Designing a nanobody against a Weissella metal-sulfur cluster biosynthetic enzyme

The target is a metal-sulfur cluster biosynthetic enzyme from Weissella, or possibly just one domain of it. The site takes in a helix near its N-terminus, a short strand, some nearby loops and a helix near the C-terminus. Nothing here has been tested at the bench: the structures and every effect on binding are computational predictions.

Target sequence: MLLRAEIAARLATVEDPELRCDIVALGLIYNIEVVNQQAIITLTWTMLGCPLTDLLEKRIRRAVLASSAIELVAFRVVWTPRWHKDMMTPYAKMLLGVK

Starting nanobody: QVQLVESGGGLVQAGGSLRLSCAASGFTNPVWRMEWYRQAPGKEREGLALILDPGHGTRYADSVKGRFTISRDNAKNTVYLQMNSLKPEDTAVYYCNVYNVSEGGPIEDYWGQGTQVTVSA

Co-folded model of the target and the binder:
Amino acid sequence: MLLRAEIAARLATVEDPELRCDIVALGLIYNIEVVNQQAIITLTWTMLGCPLTDLLEKRIRRAVLASSAIELVAFRVVWTPRWHKDMMTPYAKMLLGVK
Amino acid sequence: QVQLVESGGGLVQAGGSLRLSCAASGFTNPVWRMEWYRQAPGKEREGLALILDPGHGTRYADSVKGRFTISRDNAKNTVYLQMNSLKPEDTAVYYCNVYNVSEGGPIEDYWGQGTQVTVSA
Repeated sequence: MLLRAEIAARLATVEDPELRCDIVALGLIYNIEVVNQQAIITLTWTMLGCPLTDLLEKRIRRAVLASSAIELVAFRVVWTPRWHKDMMTPYAKMLLGVK
Repeated sequence: QVQLVESGGGLVQAGGSLRLSCAASGFTNPVWRMEWYRQAPGKEREGLALILDPGHGTRYADSVKGRFTISRDNAKNTVYLQMNSLKPEDTAVYYCNVYNVSEGGPIEDYWGQGTQVTVSA
């Protein structure tokens, strides 16, 4: 669907401020759903208790709500499957020096 | 049938230019992110550039910043890589990678088969 592609592109503008790499390339976004103008973002974090989660959720919400088709954003934070470095795109691995 | 076809590779002297193309076909949903990679023999695949849906920007690896330019033609569903000031170190197979969002499913990506670029001293 065109709207999910727009949301994906907006999510890709959100960078982890320490890694300077977008959250899609980092493999943090597991799924994007849209139901009645609500975007449901299924995502994970690389570790429990990450201090940046509140900041990143705020930035994600701002980026997605910039779409005129979206009125609400909900997060579904999951820990299964567990994030692994191989979930990063080759671009992210190169940028961060990861093999 | 999703298909990505890279073209525009070849042999060029150092300091020269080439423009690569990647034509995407068979997608039923919009392609929202397009990337260029390269891989030299015996080395790992290296990300070079990406371009998002219009208005959301581009990114470049430091090794090519200022020399390479990524662009796209959404009407043709095609991404381009303009490569200037080529060096022998740029010799590699160049691949495009495009992302799609399927209905009700995860973000998926697709790879082309690659095009050879050879830069002679």

Both chains are numbered sequentially, with no antibody numbering scheme. In the starting model, the binder's CDR1 and CDR2 lie along the target's first helix, with W32 against target A5, A8, A9 and V24. Binder R33 and R59 form salt bridges with target D22 and E15, respectively. CDR3 reaches target R4, I32 and T89, while framework residues Y37 and W111 meet target P90. Each candidate is built on the best design so far, the baseline, and compared with it.

1. The edit E103T, in CDR3, is inferior by the score, and the baseline stays. Binder E103 rests against target R4, but with threonine there the complex has no reliable pose. Threonine is short, uncharged and branched at the beta carbon, so it may lose a useful attraction to the arginine or fit the loop's backbone poorly.

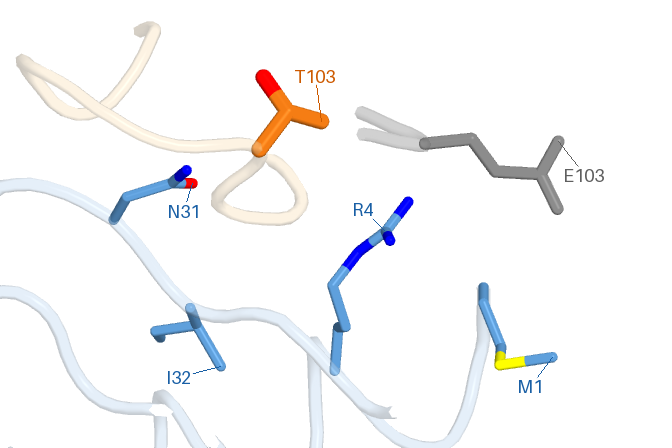
E103T is laid onto the earlier pose near target M1, R4, N31 and I32, with the old side chain gray, the new one orange and target residues blue. These views use one predicted model apiece and draw its polar contacts as dashes; some don't hold up in repeat predictions, and the text doesn't count them.

2. Combining P30H in CDR1 with Y99R in CDR3 gives a far inferior candidate, which is dropped. In the baseline, P30 lies against target L2 and A5, and Y99 against target T89. The variant cannot be placed with confidence, so there are no new contacts to read. Histidine could crowd the helix, or arginine could be a poor substitute for an aromatic face, but the pair does not tell us which.

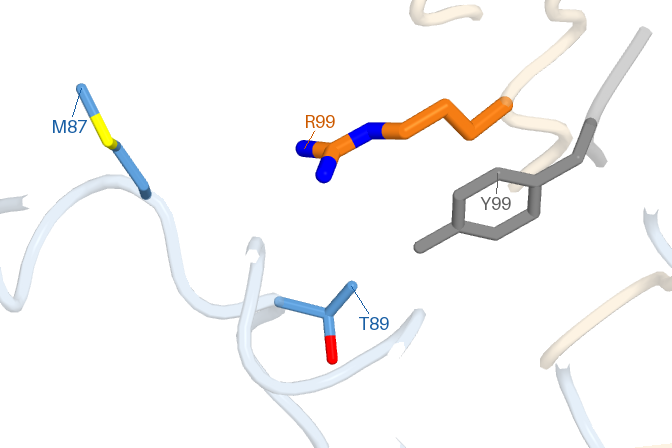
Y99R is superimposed on the earlier pose beside target M87 and T89.

3. P30S in CDR1 and E46Y in the framework are together superior by the score, and both enter the baseline. S30 keeps the contact with target L2 but gives up A5. Where E46 only grazes target M94, Y46 packs against it, as aromatic rings often do with methionine. Elsewhere, binder N29 gains a backbone-to-backbone hydrogen bond with target L2, and the backbone of G105 bonds to target R4. Removing the proline may let CDR1 settle differently, though the credit belongs to the pair.

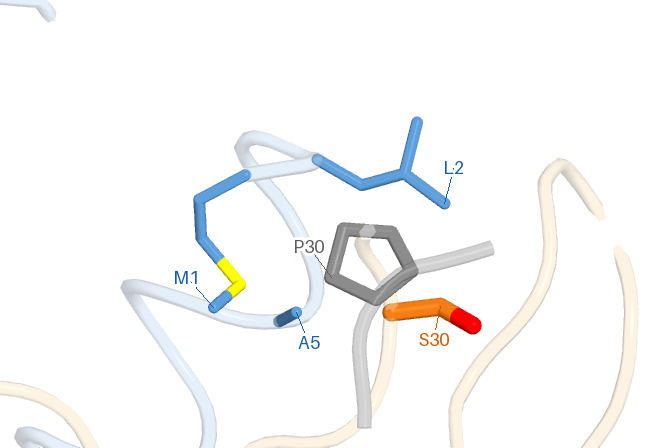
P30S is shown with target M1, L2 and A5.

4. With P106R in CDR3, the candidate is superior and becomes the baseline. P106 has no consistent target contact, and R106 only brushes target Y30 and N31, so the interesting changes are next door. Binder G105 now forms a backbone-to-backbone hydrogen bond with target I32, the backbone of E103 bonds to target R4, and I107 gains contact with target I29. In exchange, N29 loses its hydrogen bonds to target M1 and L2, and V101 loses contact with target A5. My inference is that releasing the proline's constraint lets CDR3 align with the target strand, and that this matters more than the arginine itself.

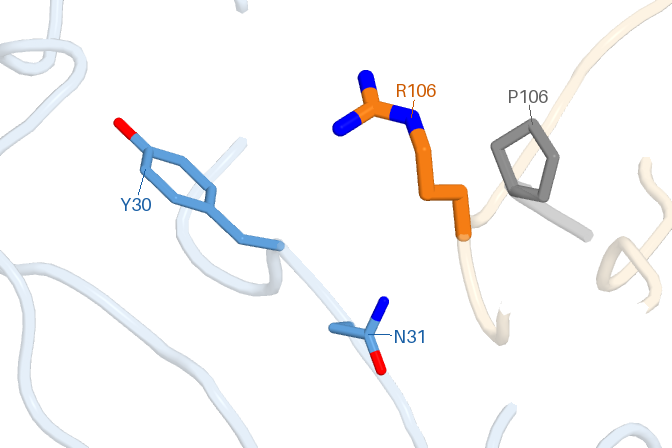
P106R appears alongside target Y30 and N31.

5. The framework edit G47R, paired with G105K in CDR3, is far inferior by the score; neither is kept. In the baseline, G47 sits just within reach of target Y91 and M94, and G105 makes its backbone bond to target I32. No dependable pose emerges for the variant. Both edits put a long, positive side chain where there was none, and either could obstruct a close approach.

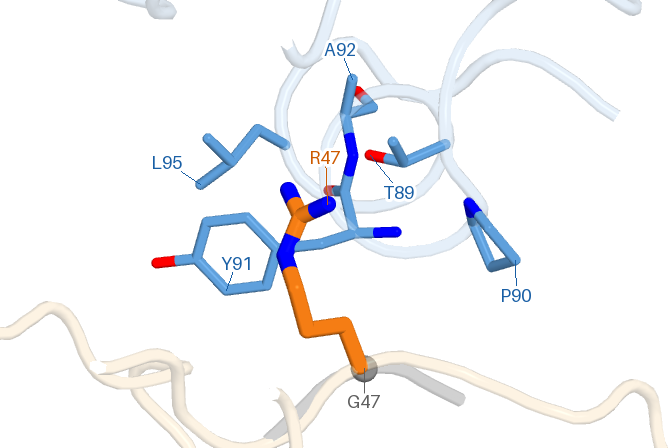
G47R is overlaid on the earlier pose near target T89, P90, Y91, A92 and L95.

6. V101D, alone in CDR3, proves far inferior and is discarded. V101 packs against target R4, whereas the aspartate variant has no trustworthy pose. An acid beside an arginine sounds attractive, but arginine also has a long aliphatic stem. The valine probably supplies a nonpolar surface there, and a carboxylate in its place would be costly to strip of water.

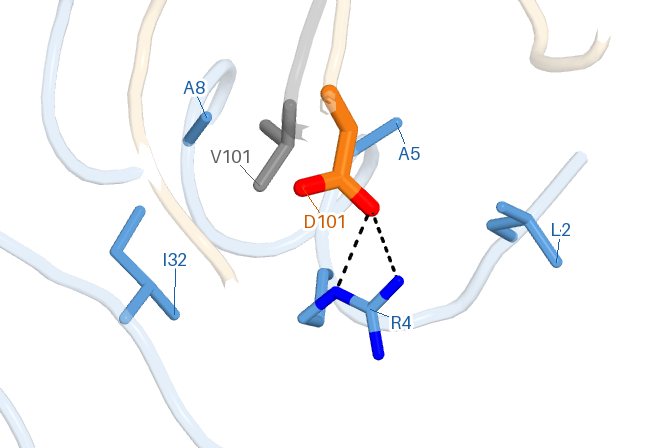
V101D is shown among target L2, R4, A5, A8 and I32.

7. The candidate carrying D53S in CDR2 and D109S in CDR3 is superior by the score, so both serines go forward. Binder residue 53 just skims target A9 before and after, and residue 109 has no lasting target contact in either form. The contacts do not explain the gain. Removing two negative charges might help the loop conformations or the overall electrostatics.

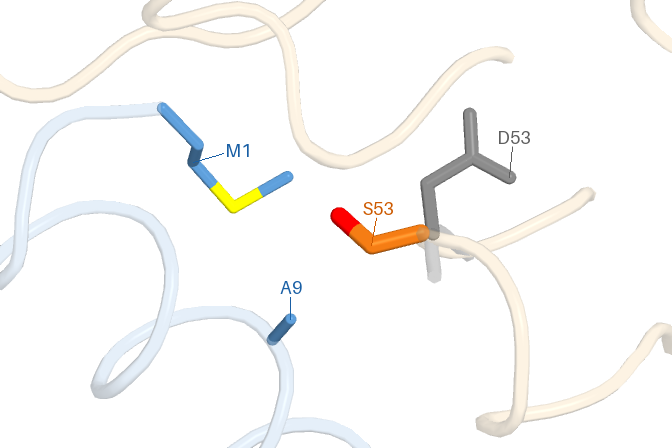
D53S is shown near target M1 and A9.

8. Y46H in the framework with G105F in CDR3 comes out far inferior, leaving the baseline unchanged. H46 still packs against target M94. F105 spreads across target R4, N31, I32 and E33, but the glycine's backbone bond to I32 is gone. So are the bond from binder G104 to target N31 and the packing of I107 against target I29 and I32. This looks like a bulky ring prying CDR3 off the strand, although the histidine may contribute to the result.

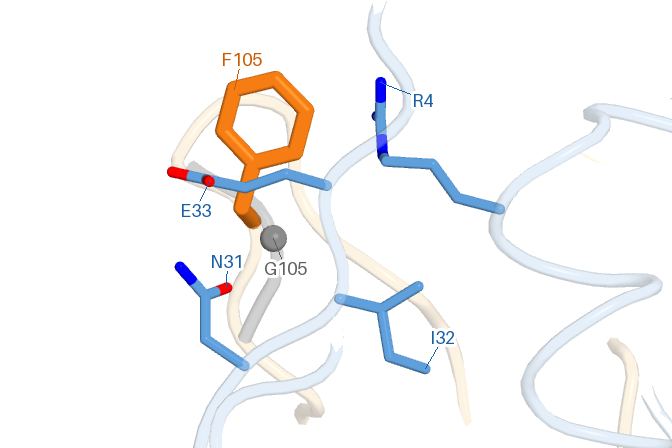
G105F is drawn with target R4, N31, I32 and E33.

9. Two CDR3 edits, Y99N and E103D, make a candidate that is far inferior by the score and is set aside. N99 loses the contact the tyrosine makes with target T89. D103 keeps the backbone hydrogen bond to target R4, but neighboring G104 loses its bond to target N31; binder W32 picks up target A12. Losing the ring and shortening the acid are both plausible costs, and I cannot separate them.

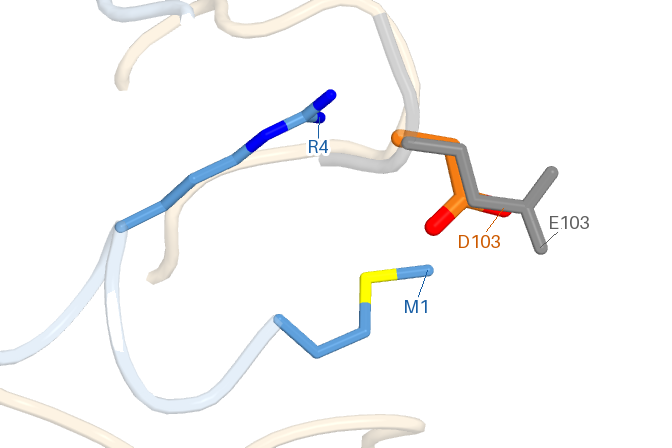
E103D appears next to target M1 and R4.

10. P54E in CDR2 and N100T in CDR3 yield a superior candidate, which takes over as the baseline. Neither position holds a steady target contact, before or after. The visible change is that binder R59 adds a salt bridge to target D22. The effect is presumably indirect, perhaps a small adjustment of the loops, and cannot be assigned to either edit alone.

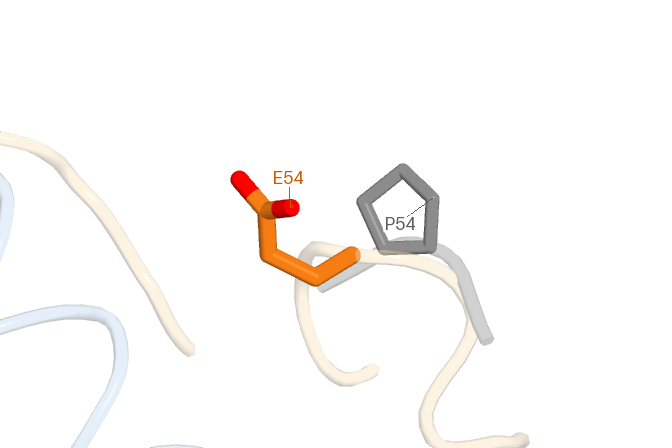
P54E is shown with no target residue close enough to draw.

11. By the score, I107Y in CDR3 is far inferior, and the isoleucine stays. Both side chains contact the same target residues, V24, I29 and I32, so the contact pattern alone gives no explanation. This patch is aliphatic, and it probably accommodates a compact branched side chain better than a broad ring carrying a hydroxyl.

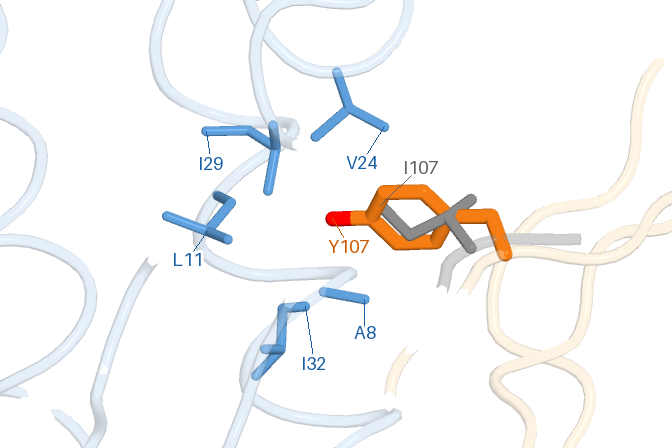
I107Y is shown among target A8, L11, V24, I29 and I32.

12. Pairing N29I in CDR1 with G105V in CDR3 is far inferior, and neither edit survives. Baseline N29 lies against target M1, and G105 bonds to the backbone of target I32; the variant's placement is too uncertain to interpret. Valine restricts the backbone and adds bulk, which fits the idea that position 105 needs glycine, but the edit at 29 could also be responsible.

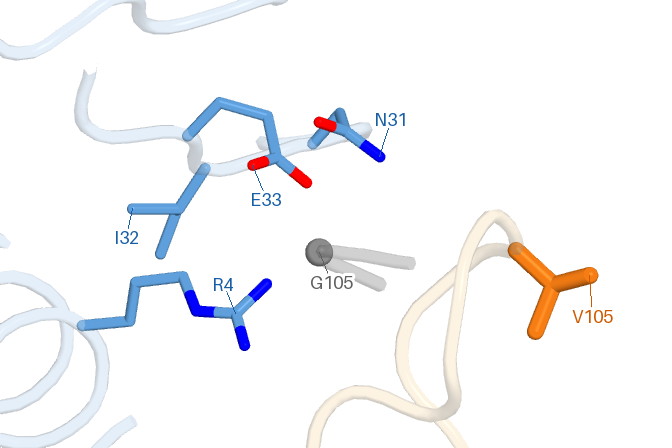
G105V is laid over the earlier pose beside target R4, N31, I32 and E33.

13. L52I in CDR2, together with G105P in CDR3, is far inferior by the score and is not adopted. I52 keeps target A12 and adds A9. P105 retains the backbone bond to target I32, necessarily through its carbonyl, and touches N31. Binder N29, S53 and V101 also gain contacts with target L2, M1 and A5, respectively. However, the backbone bonds from E103 to target R4 and from G104 to target N31 disappear, as does the salt bridge from R59 to target D22. Keeping the I32 bond is evidently not enough; proline may distort the preceding turn, though the isoleucine's share is unknown.

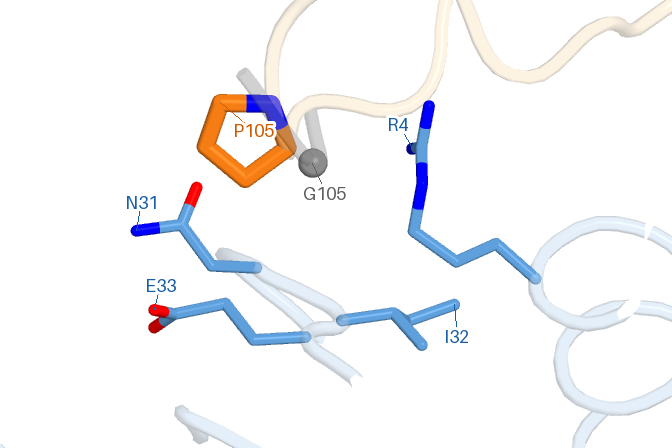
G105P is shown against target R4, N31, I32 and E33.

14. Y46K in the framework and Y99F in CDR3 leave the candidate about level by the score, so the baseline is retained. K46 no longer holds target M94, while F99 packs against target T89 as the tyrosine does. Unless the two effects cancel, this suggests that both the M94 contact and the hydroxyl at 99 are dispensable. It also fits the ring being what counts at 99, since the arginine and asparagine candidates fare much worse.

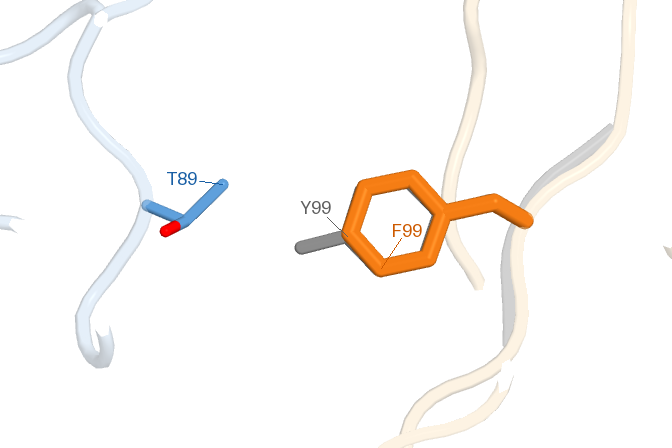
Y99F is drawn beside target T89.

15. The single CDR2 edit L52T gives a far inferior result and is rejected. L52 packs against target A12, and the shorter, more polar threonine makes no steady contact. Binder H56 also loses its hold on target A9, R10 and T13, while E54 gains contact with A9. The leucine's reach seems to seat this whole loop on the helix, and its shape may matter too, given the earlier isoleucine candidate.

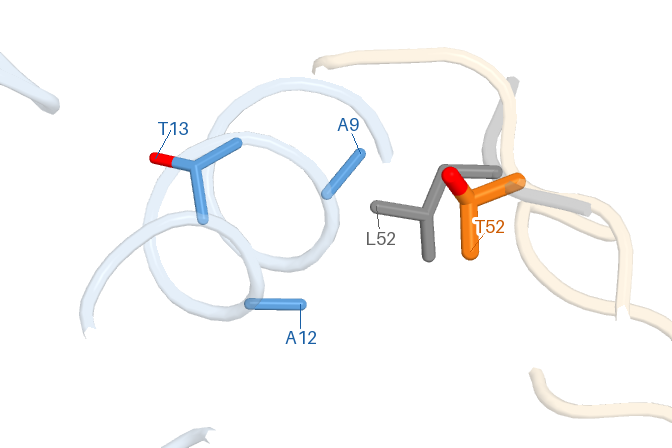
L52T is shown near target A9, A12 and T13.

16. With N29F in CDR1 and V101I in CDR3, the candidate is far inferior by the score, and the baseline stands. N29 and V101 contact target M1 and R4, respectively, but the variant yields no convincing pose. Both edits add nonpolar bulk near the start of the target's first helix. Space may be tight there, although either edit could account for the result.

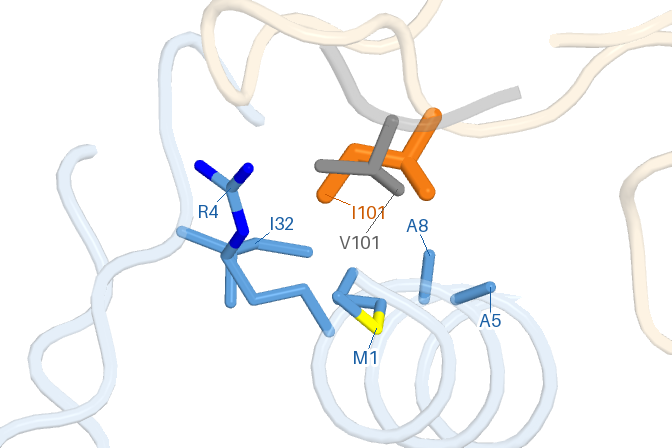
V101I is shown with target M1, R4, A5, A8 and I32.

The best design overall is candidate 10, which carries P30S, E46Y, D53S, P54E, N100T, P106R and D109S. It is far superior to the start by the score, and its interface is predicted with confidence.

Final nanobody: QVQLVESGGGLVQAGGSLRLSCAASGFTNSVWRMEWYRQAPGKERYGLALILSEGHGTRYADSVKGRFTISRDNAKNTVYLQMNSLKPEDTAVYYCNVYTVSEGGRIESYWGQGTQVTVSA

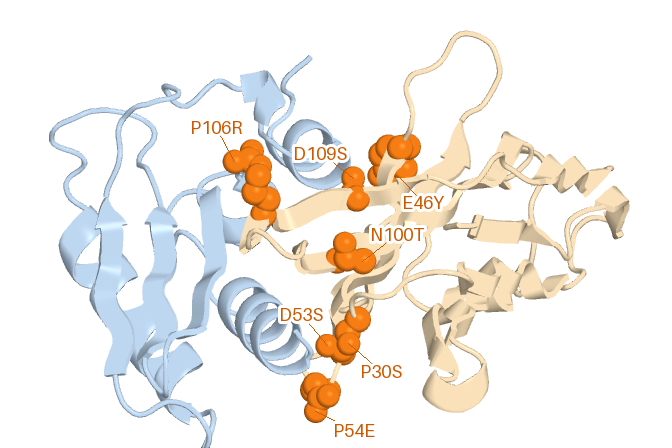
The whole final complex is shown with the target pale blue, the binder pale orange and the side chains that differ from the start as orange spheres.

The predictions favor a binder whose CDR3 lies closely along the target's strand and around R4. The backbones of binder S102 and E103 bond to target R4, with the glutamate also forming a salt bridge, while G104 and G105 bond to target N31 and I32. Flanking this turn, the models prefer a small nonpolar valine at 101 and an aliphatic isoleucine at 107, facing target V24, I29 and I32.

On the first helix, the favored arrangement has binder W32 over the alanines and L52 against target A12, supporting H56. Binder R33 and R59 supply positive charge for target D22 and E15. An aromatic ring at 99 appears to suit target T89, and Y37, L50 and W111 cover target P90 and Y91, although those three, like W32, H56 and the two arginines, are never varied here.

The predictions argue against an acid at 101, threonine at 52 or 103, and tyrosine at 107. Every candidate that replaces G105 is also far inferior, though each carries a second edit. The predicted gains come from positions around the main contacts, often with a proline removed, so the approach they favor is to keep the close-fitting residues and adjust the loops that present them.